The surface this nanobody covered on its target, an acetyltransferase from Bacillales, had three parts: the largely polar side of a helix, a lysine-bearing turn between two strands, and a loop rich in aromatic residues. All structures and binding effects described here were computed, and none was measured in an experiment.

Target sequence, possibly one domain of the protein: MSVIEKEFNVRDLRYIIRSANEKDAQSLSEVRVQIDGETENMDREKGEAYIDESGFKQLIKEDIERAHNLFLVCEIKGSIVGFSRCEGKLLKREFHKAEFGVCVLKDYWGYGIGTNLLKETIKWADSTEIKKITLNVLETNEKAIMLYKTMVLKKKEY

Starting nanobody: EVQLVESGGGLVQAGGSLRLSCAASGFTVSRINMYWYRQAPGKEREWVAAITPSGTTRYADSVKGRFTISRDNSKNTVYLQMNSLKPEDTAVYYCNVLIRRKDKPLKDYWGQGTQVTVSS

Structure prediction before any mutation:
């Protein structure tokens, strides 16, 4: 699925959140590598799957075509600085569940990018059968994402 | 201290070429997005080109196919090769980076600019 592009201005930093497209794939693979280097100062987990440009192209294509998937990017000055992916379940009985992952380059933390990626995903999810989103938070401002993880779970309870 | 020093501007006839240089200090050009902007008299500063840490390049439509951004990591320098110059390319050209120093906010840093004048 895709959403309309939205502009933000947070503490005098302007950025755009929009749906990913296949032309973003090379930039996304580069951002992912840079985020991996920022997360630990340590080696990447040996069993963790690496996603290259062709892998991102396939993910973007699938997410555009699937009703319960959303792939967003954040760009500043035309450059991708973060992204998020909401992945719905394949089985119809599980369409109420989705997983959300977000990555933001460390230099761009503190401007609500991860939070706004999540907010835009929740706004889109309200138009779908999704009722529960599980967060997989790794490479972003942990304090902001932890707060939203708690809020999302509370709002999705019966 | 972040510093950007542009050079290589000048007067050139339409159809000519120039190569601009941006010597950077206080950070590593290969680790962050680097930009060229320009400002013509009476106009707002506009984006021209960008290069990513991996070396991927982007260009404004008005310069695509004529300008090439590149860098030399050993010299910590970014370049703008400008070919097939037109009078509308007349502007002050600026090197730019958006970067965070330690715990400070993200800030745009600009060089002093270098004048490019294209005569017909």

Numbering runs sequentially along each chain, without an antibody scheme. At the start, the binder's CDR2 loop lay against target helix residues Q26 and E30, and residues from across the nanobody gathered around the target's K77, G78 and S79 turn. CDR3 also reached target L13 and the loop from D107 to Y111. Each round mutated the running best and was compared with it.

## Round 1: I32->Y, S54->M, R58->N

In the binder's CDR1, I32 grazed target D107. In CDR2, S54 hydrogen-bonded to target E30, and R58 to S79 and the backbone of K77 and G78. The three mutations together were predicted to be harmless but no help, so the starting design stayed.

Y32 still grazed D107, M54 rested against E30, and N58 kept only the G78 bond. Binder N33 and L98 also lost their contacts with the turn. Gains and losses may have cancelled.

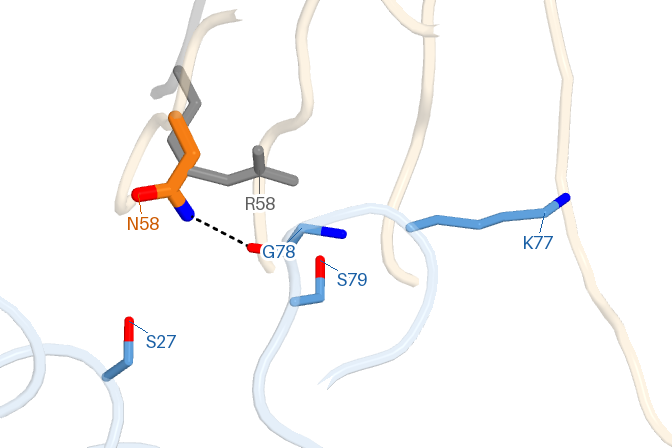
R58->N near target S27, K77, G78 and S79, with the old side chain in gray, the new one in orange and target residues in blue. Here and below, any dashes link polar atoms that lie close in one sampled model; a bond that most other predictions lack is treated as absent in the text.

## Round 2: S54->H, L98->R

Binder S54 bonded to target E30, while L98 in CDR3 lay against target K77. The predicted effect was strongly negative, and both mutations were dropped.

The variant could not be placed reliably on the target. An arginine beside K77 would bring like charges together, a plausible cause, though the histidine may have contributed.

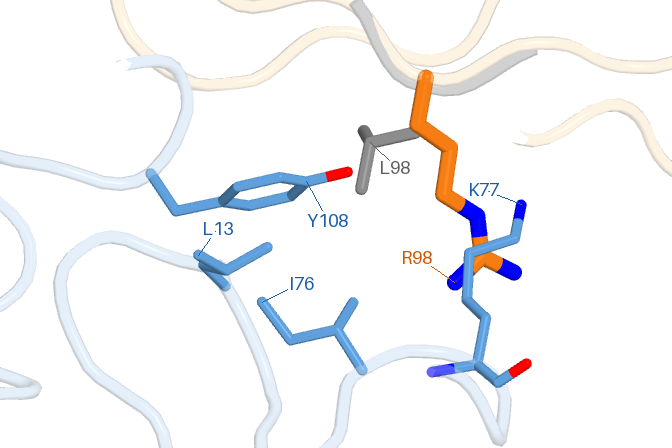
L98->R, overlaid on the earlier pose, with target L13, I76, K77 and Y108.

## Round 3: S54->L

This time binder S54, with its hydrogen bond to target E30, was changed alone. The result was a predicted gain, and the variant became the running best.

L54 nestled against E30 and reached target V33. Binder T56 also settled against E30, and framework residue Y37 gained a bond to target K77. Covering a small greasy patch on the helix was probably worth more than serine's exposed hydrogen bond.

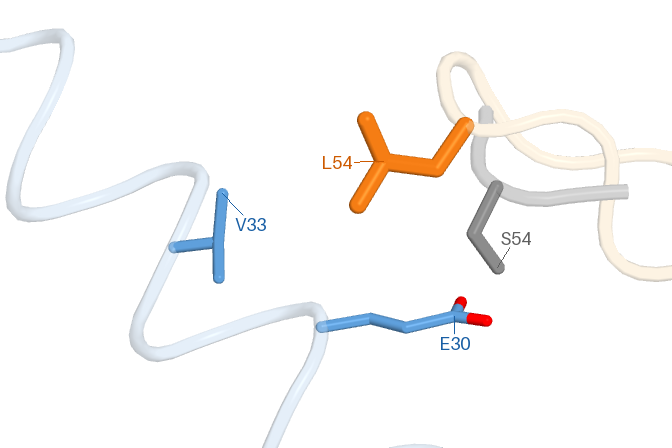
S54->L beside target E30 and V33.

## Round 4: T56->S, K104->E

Binder T56 in CDR2 leaned on target E30 and bonded to it, whereas K104 in CDR3 had no lasting partner. The calculation was indifferent to the pair, and neither was kept.

S56 bonded to both Q26 and E30, and E104 stayed clear of the target. Serine preserves threonine's hydroxyl, and the charge reversal lay outside the contact surface, which may explain why little changed.

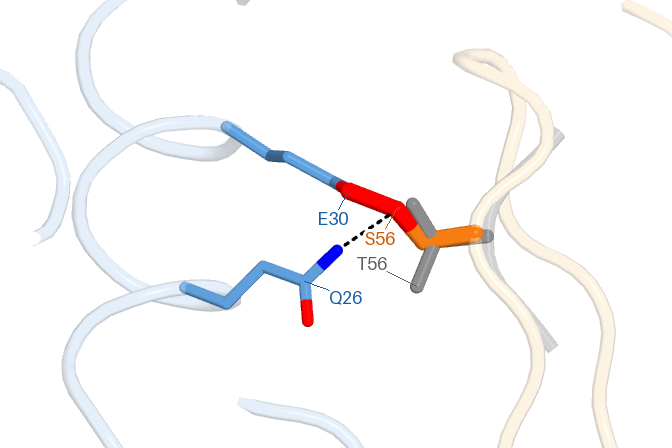
T56->S beside target Q26 and E30.

## Round 5: R58->N

In the running best, binder R58 lay over target G78 and bonded to its backbone. Shortening it to asparagine was disfavored by the calculation, so arginine stayed.

N58 found no stable partner. The bond from binder Y37 to K77 disappeared, as did T56's packing against E30. In this setting, the shorter side chain apparently gave up the turn and got nothing back.

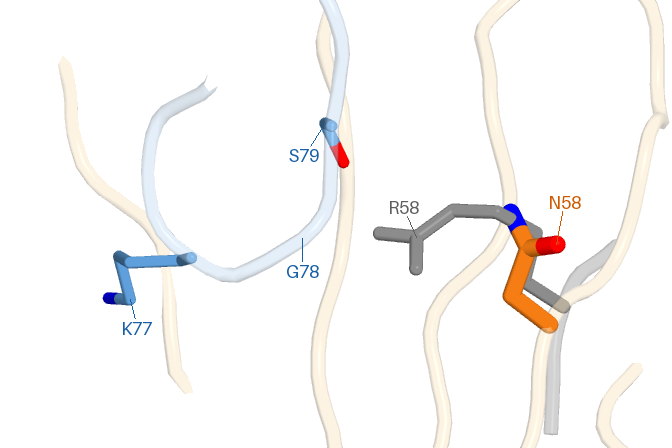
R58->N near target K77, G78 and S79.

## Round 6: P53->V, T56->S

Binder P53 in CDR2 brushed target Q34, and T56 made both packing and polar contact with E30. Changing them brought a predicted loss, and the pair was set aside.

V53 sat more fully against Q34, S56 bonded to E30 through the backbone, and binder framework residue W47 engaged K77 and G78. However, binder Y35 lost its bond to S79. That, or the loss of proline's rigidity, may have outweighed the additions.

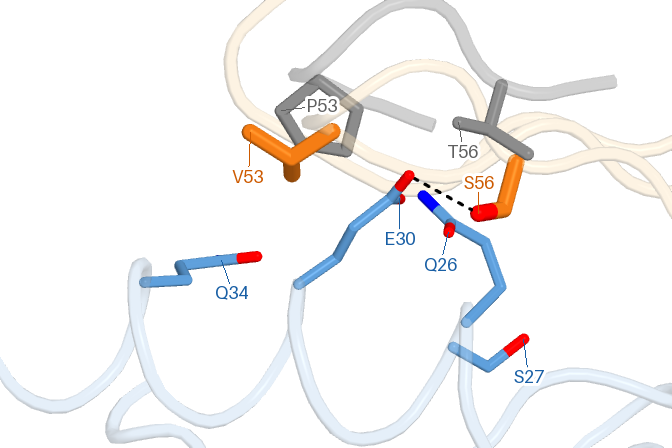
P53->V and T56->S with target Q26, S27, E30 and Q34.

## Round 7: T52->A, R58->N

Both binder residues made hydrogen bonds from CDR2, T52 to target E30 and R58 to the G78 backbone. The predicted effect was positive, and both mutations joined L54 in the running best.

A52 only skimmed E30 and Q34, while N58 bonded to S27 on the helix. Binder L54 gained a backbone bond to E30, Y35 closed against S79, and W47 bonded to the K77 backbone. Since R58->N alone had been disfavored on the same design, alanine made the difference in this pairing, perhaps by giving CDR2 room to settle.

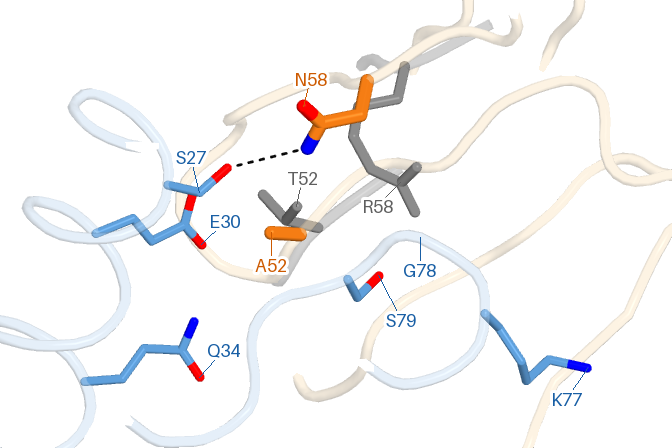
T52->A and R58->N with target S27, E30, Q34, K77, G78 and S79.

## Round 8: T28->S, A52->T, T56->S

Binder T28 in CDR1 had no persistent contact, A52 skimmed the helix, and T56 lay across target Q26, S27 and E30, bonding to the last. The combination was predicted to be harmful and was not kept.

S28 remained free, T52 regained its E30 bond, and S56 bonded to Q26 and E30. Although binder N33 picked up a bond to S79, the contacts just gained by Y35, W47 and L54 vanished. This fits a preference for a small residue at 52, without isolating it.

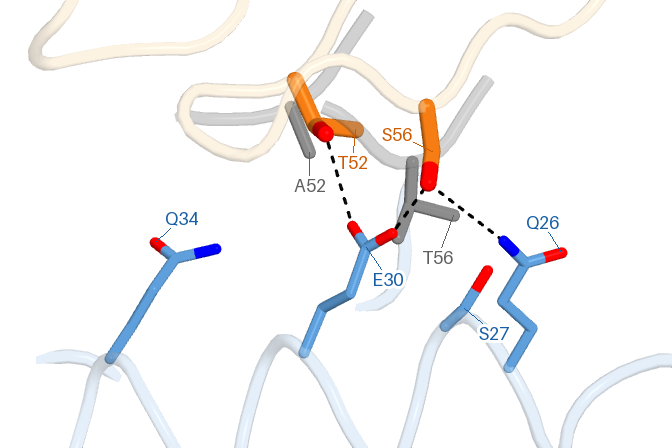
A52->T and T56->S with target Q26, S27, E30 and Q34.

## Round 9: G55->D, R100->L, P105->F

Binder G55 in CDR2 lightly touched target E30. In CDR3, R100 bonded to the backbone of target D107 and W109, and P105 grazed Y111. A large predicted loss left the running best unchanged.

No dependable binding pose emerged. Leucine cannot reproduce arginine's side-chain bonds, and aspartate would put a negative charge near E30. Either could matter, as could replacing the loop-shaping glycine and proline.

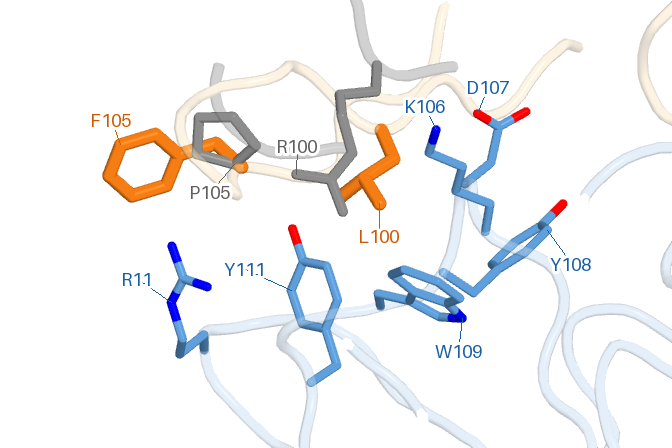
R100->L and P105->F, overlaid on the earlier pose, with target R11, K106, D107, Y108, W109 and Y111.

## Round 10: L98->H, R100->F, L106->I

All three mutations fell in the binder's CDR3. L98 touched target K77, R100 held the aromatic loop's backbone, and L106 sat among target L13, Y108 and Y111, with a backbone bond to Y111. The calculation strongly disfavored the set, which was discarded.

The model gave no trustworthy complex. Phenylalanine lacks arginine's hydrogen-bond donors, and isoleucine's different branching may fit the hydrophobic cluster poorly, but the causes could not be separated.

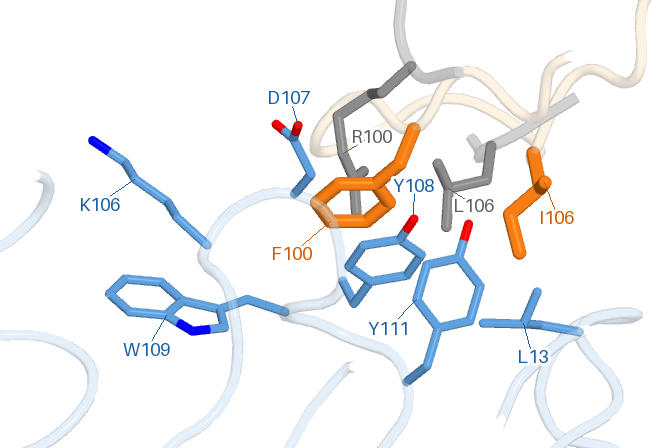
R100->F and L106->I, overlaid on the earlier pose, with target L13, K106, D107, Y108, W109 and Y111.

## Round 11: Y35->F, L54->R, N96->R

Binder Y35 in CDR1 lay against target K77 and S79 and bonded to the serine. L54 covered E30, V33 and Q34, and N96 in CDR3 bonded to K77. The predicted effect was sharply negative, and nothing was carried forward.

The binder's position became uncertain. These mutations removed a hydroxyl facing S79 and introduced positive charges beside K77 and the greasy V33, any of which could be costly.

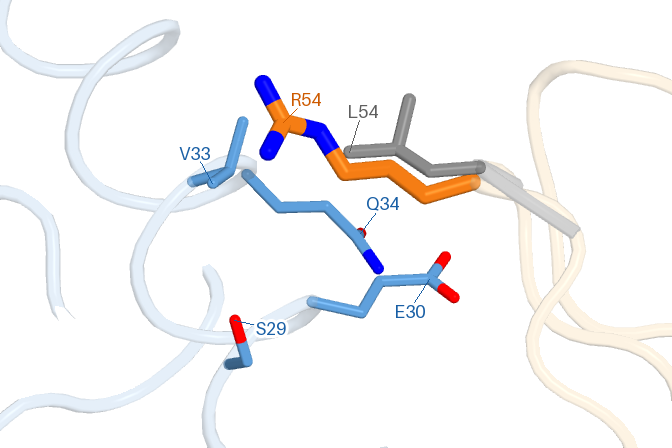
L54->R, overlaid on the earlier pose, with target S29, E30, V33 and Q34.

## Round 12: L54->Y

Binder L54 spanned target E30, V33 and Q34, with a backbone bond to E30. Tyrosine there gave a predicted loss, so leucine remained.

Y54 covered the same residues and reached target K46 with a hydrogen bond, while binder N33 moved against S79. But the backbone bond went, along with T56's packing against E30 and N58's bond to S27. The larger ring probably nudged CDR2 out of its seat.

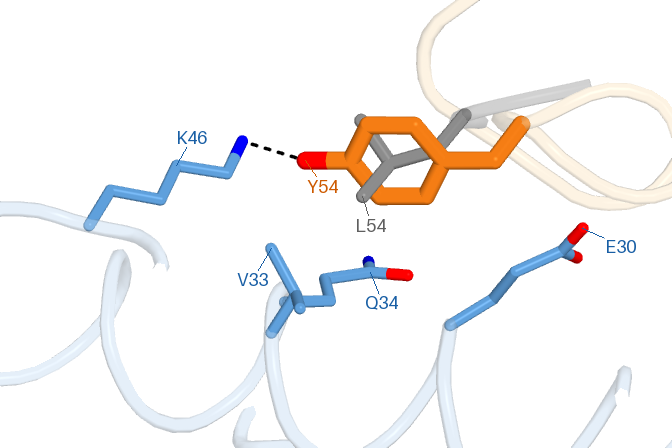
L54->Y with target E30, V33, Q34 and K46.

## Round 13: N96->A

The binder's N96 made a hydrogen bond to target K77. Trimming it to alanine was predicted to be very harmful, and asparagine was retained.

This single mutation left the model without a credible pose. The amide oxygen likely helps satisfy the lysine's charged tip within the interface, which a methyl group cannot do.

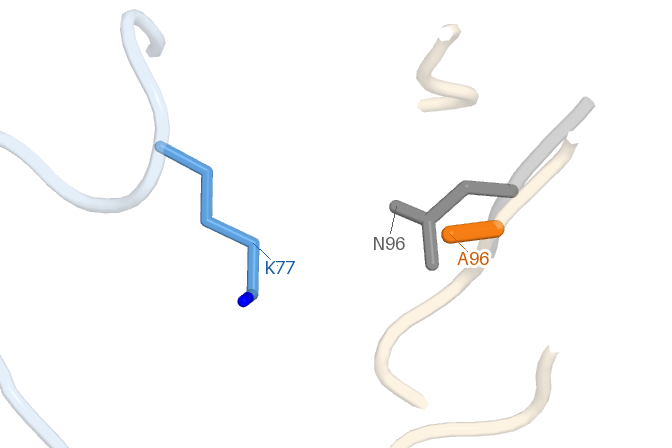
N96->A beside target K77.

## Round 14: N33->P

Binder N33 in CDR1 made only glancing contact with target S79, V81 and Y108. Proline produced a large predicted loss and was rejected.

P33 still brushed S79 and Y108, while binder L54 left Q34 and N58 lost S27. These modest changes hardly explain so large an effect. Proline may have strained the backbone at the end of CDR1.

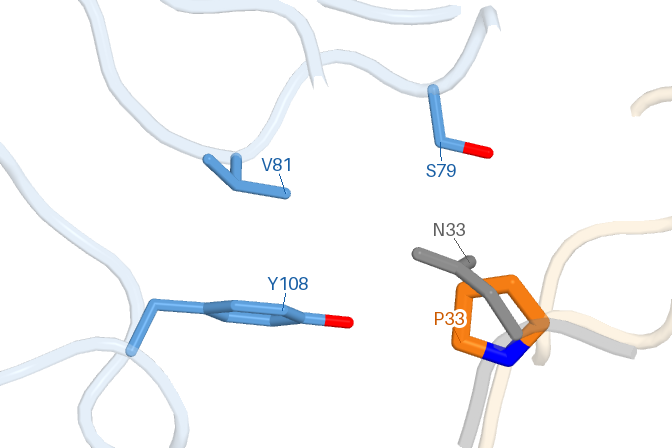
N33->P with target S79, V81 and Y108.

## Round 15: A50->D

At the base of the binder's CDR2, A50 just reached target S79. The calculation came out heavily against aspartate, so alanine stayed.

No convincing arrangement of the two proteins was found. A larger, charged group may have been crowded against the turn and cut off from water.

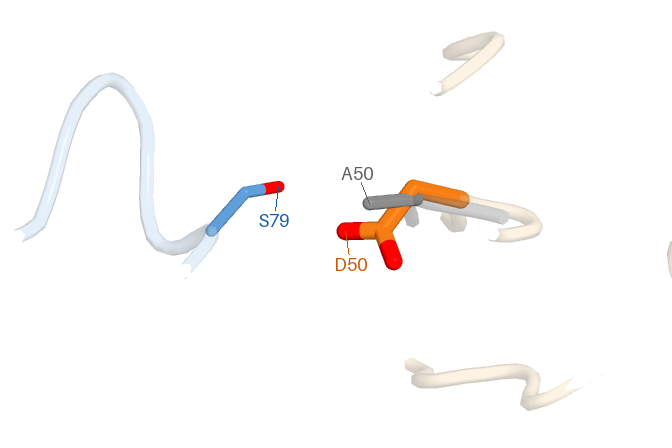
A50->D beside target S79.

## Round 16: T56->L

Binder T56 rested across target Q26, S27 and E30, bonding to E30 through both side chain and backbone. The predicted effect of leucine was negative, and it was not adopted.

L56 kept the packing against Q26 and S27 but lost E30. Binder N58 lost its S27 bond, and Y35 and W47 loosened from the turn. This polar stretch of helix seems to suit a small hydroxyl-bearing residue.

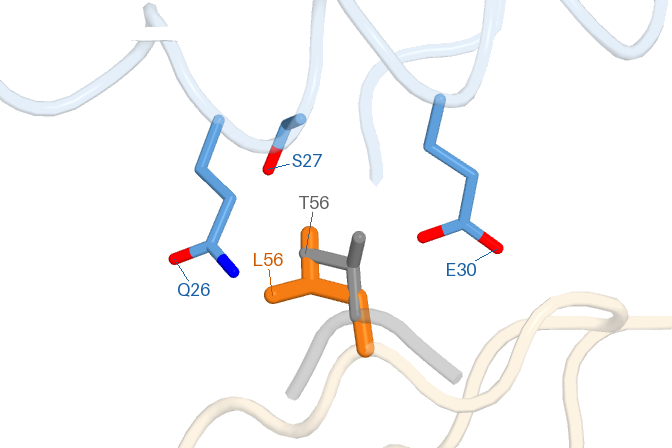
T56->L with target Q26, S27 and E30.

## Round 17: V29->I, I32->Y, T56->S

In the binder's CDR1, V29 had no regular contact and I32 grazed target D107 and Y108. T56 again sat across Q26, S27 and E30. The trio was predicted to be helpful and became the running best.

I29 stayed off the target and Y32 only brushed D107. S56 kept both kinds of bond to E30 and added one to S27, while N58 switched from S27 to the G78 backbone. Binder N33 and R100 settled against S79 and D107 respectively, though Y37's packing against K77 and L54's backbone bond were lost. Earlier combinations containing S56 had brought no predicted gain, so subtle reshaping of CDR1 may have contributed.

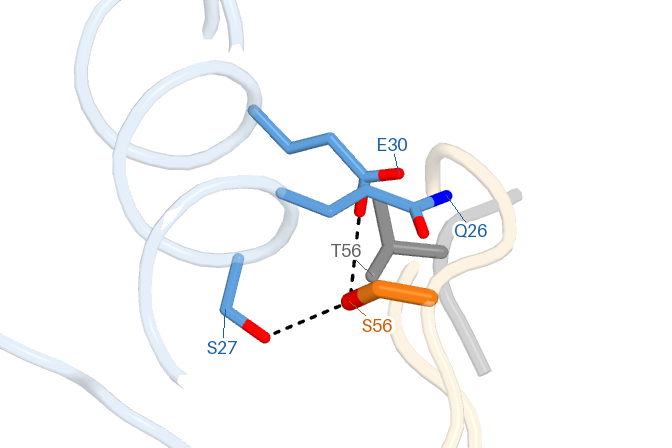
T56->S with target Q26, S27 and E30.

## What the target wants

The best design overall came from round 17 and carried V29->I, I32->Y, T52->A, S54->L, T56->S and R58->N. Its predicted binding was far better than the start's, with a confidently modelled interface.

Final nanobody: EVQLVESGGGLVQAGGSLRLSCAASGFTISRYNMYWYRQAPGKEREWVAAIAPLGSTNYADSVKGRFTISRDNSKNTVYLQMNSLKPEDTAVYYCNVLIRRKDKPLKDYWGQGTQVTVSS

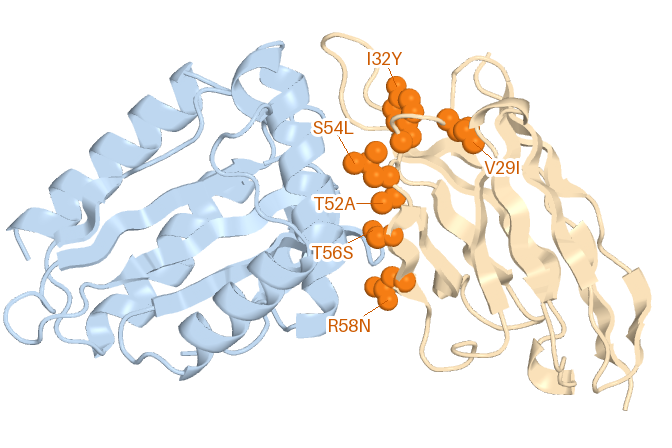
The final complex, with the target in pale blue, the binder in pale orange and side chains that differ from the start as orange spheres.

At the turn, the predictions favor surrounding target K77 with a hydrogen-bond acceptor at binder N96, an acid at binder D108, and the aromatic rings of Y35 and W47. Along the helix, they favor leucine at binder 54 against V33, a small hydroxyl-bearing residue at 56 for E30, and alanine at 52 paired with asparagine at 58.

On the aromatic loop, the favored design kept binder R100 bonded to the backbone and binder L106 among target L13, Y108 and Y111, although both were only mutated in combinations. Binder R31 formed a salt bridge with target D107. One possible repulsion remained, between binder K64 and target K23.

The predictions argue against removing the binder's amide at 96, or placing proline at 33, aspartate at 50, tyrosine at 54 or leucine at 56. More tentatively, they discourage positive charge beside target K77. They favor a CDR2 that sits comfortably on the helix while the turn stays held, even at the cost of an individual hydrogen bond.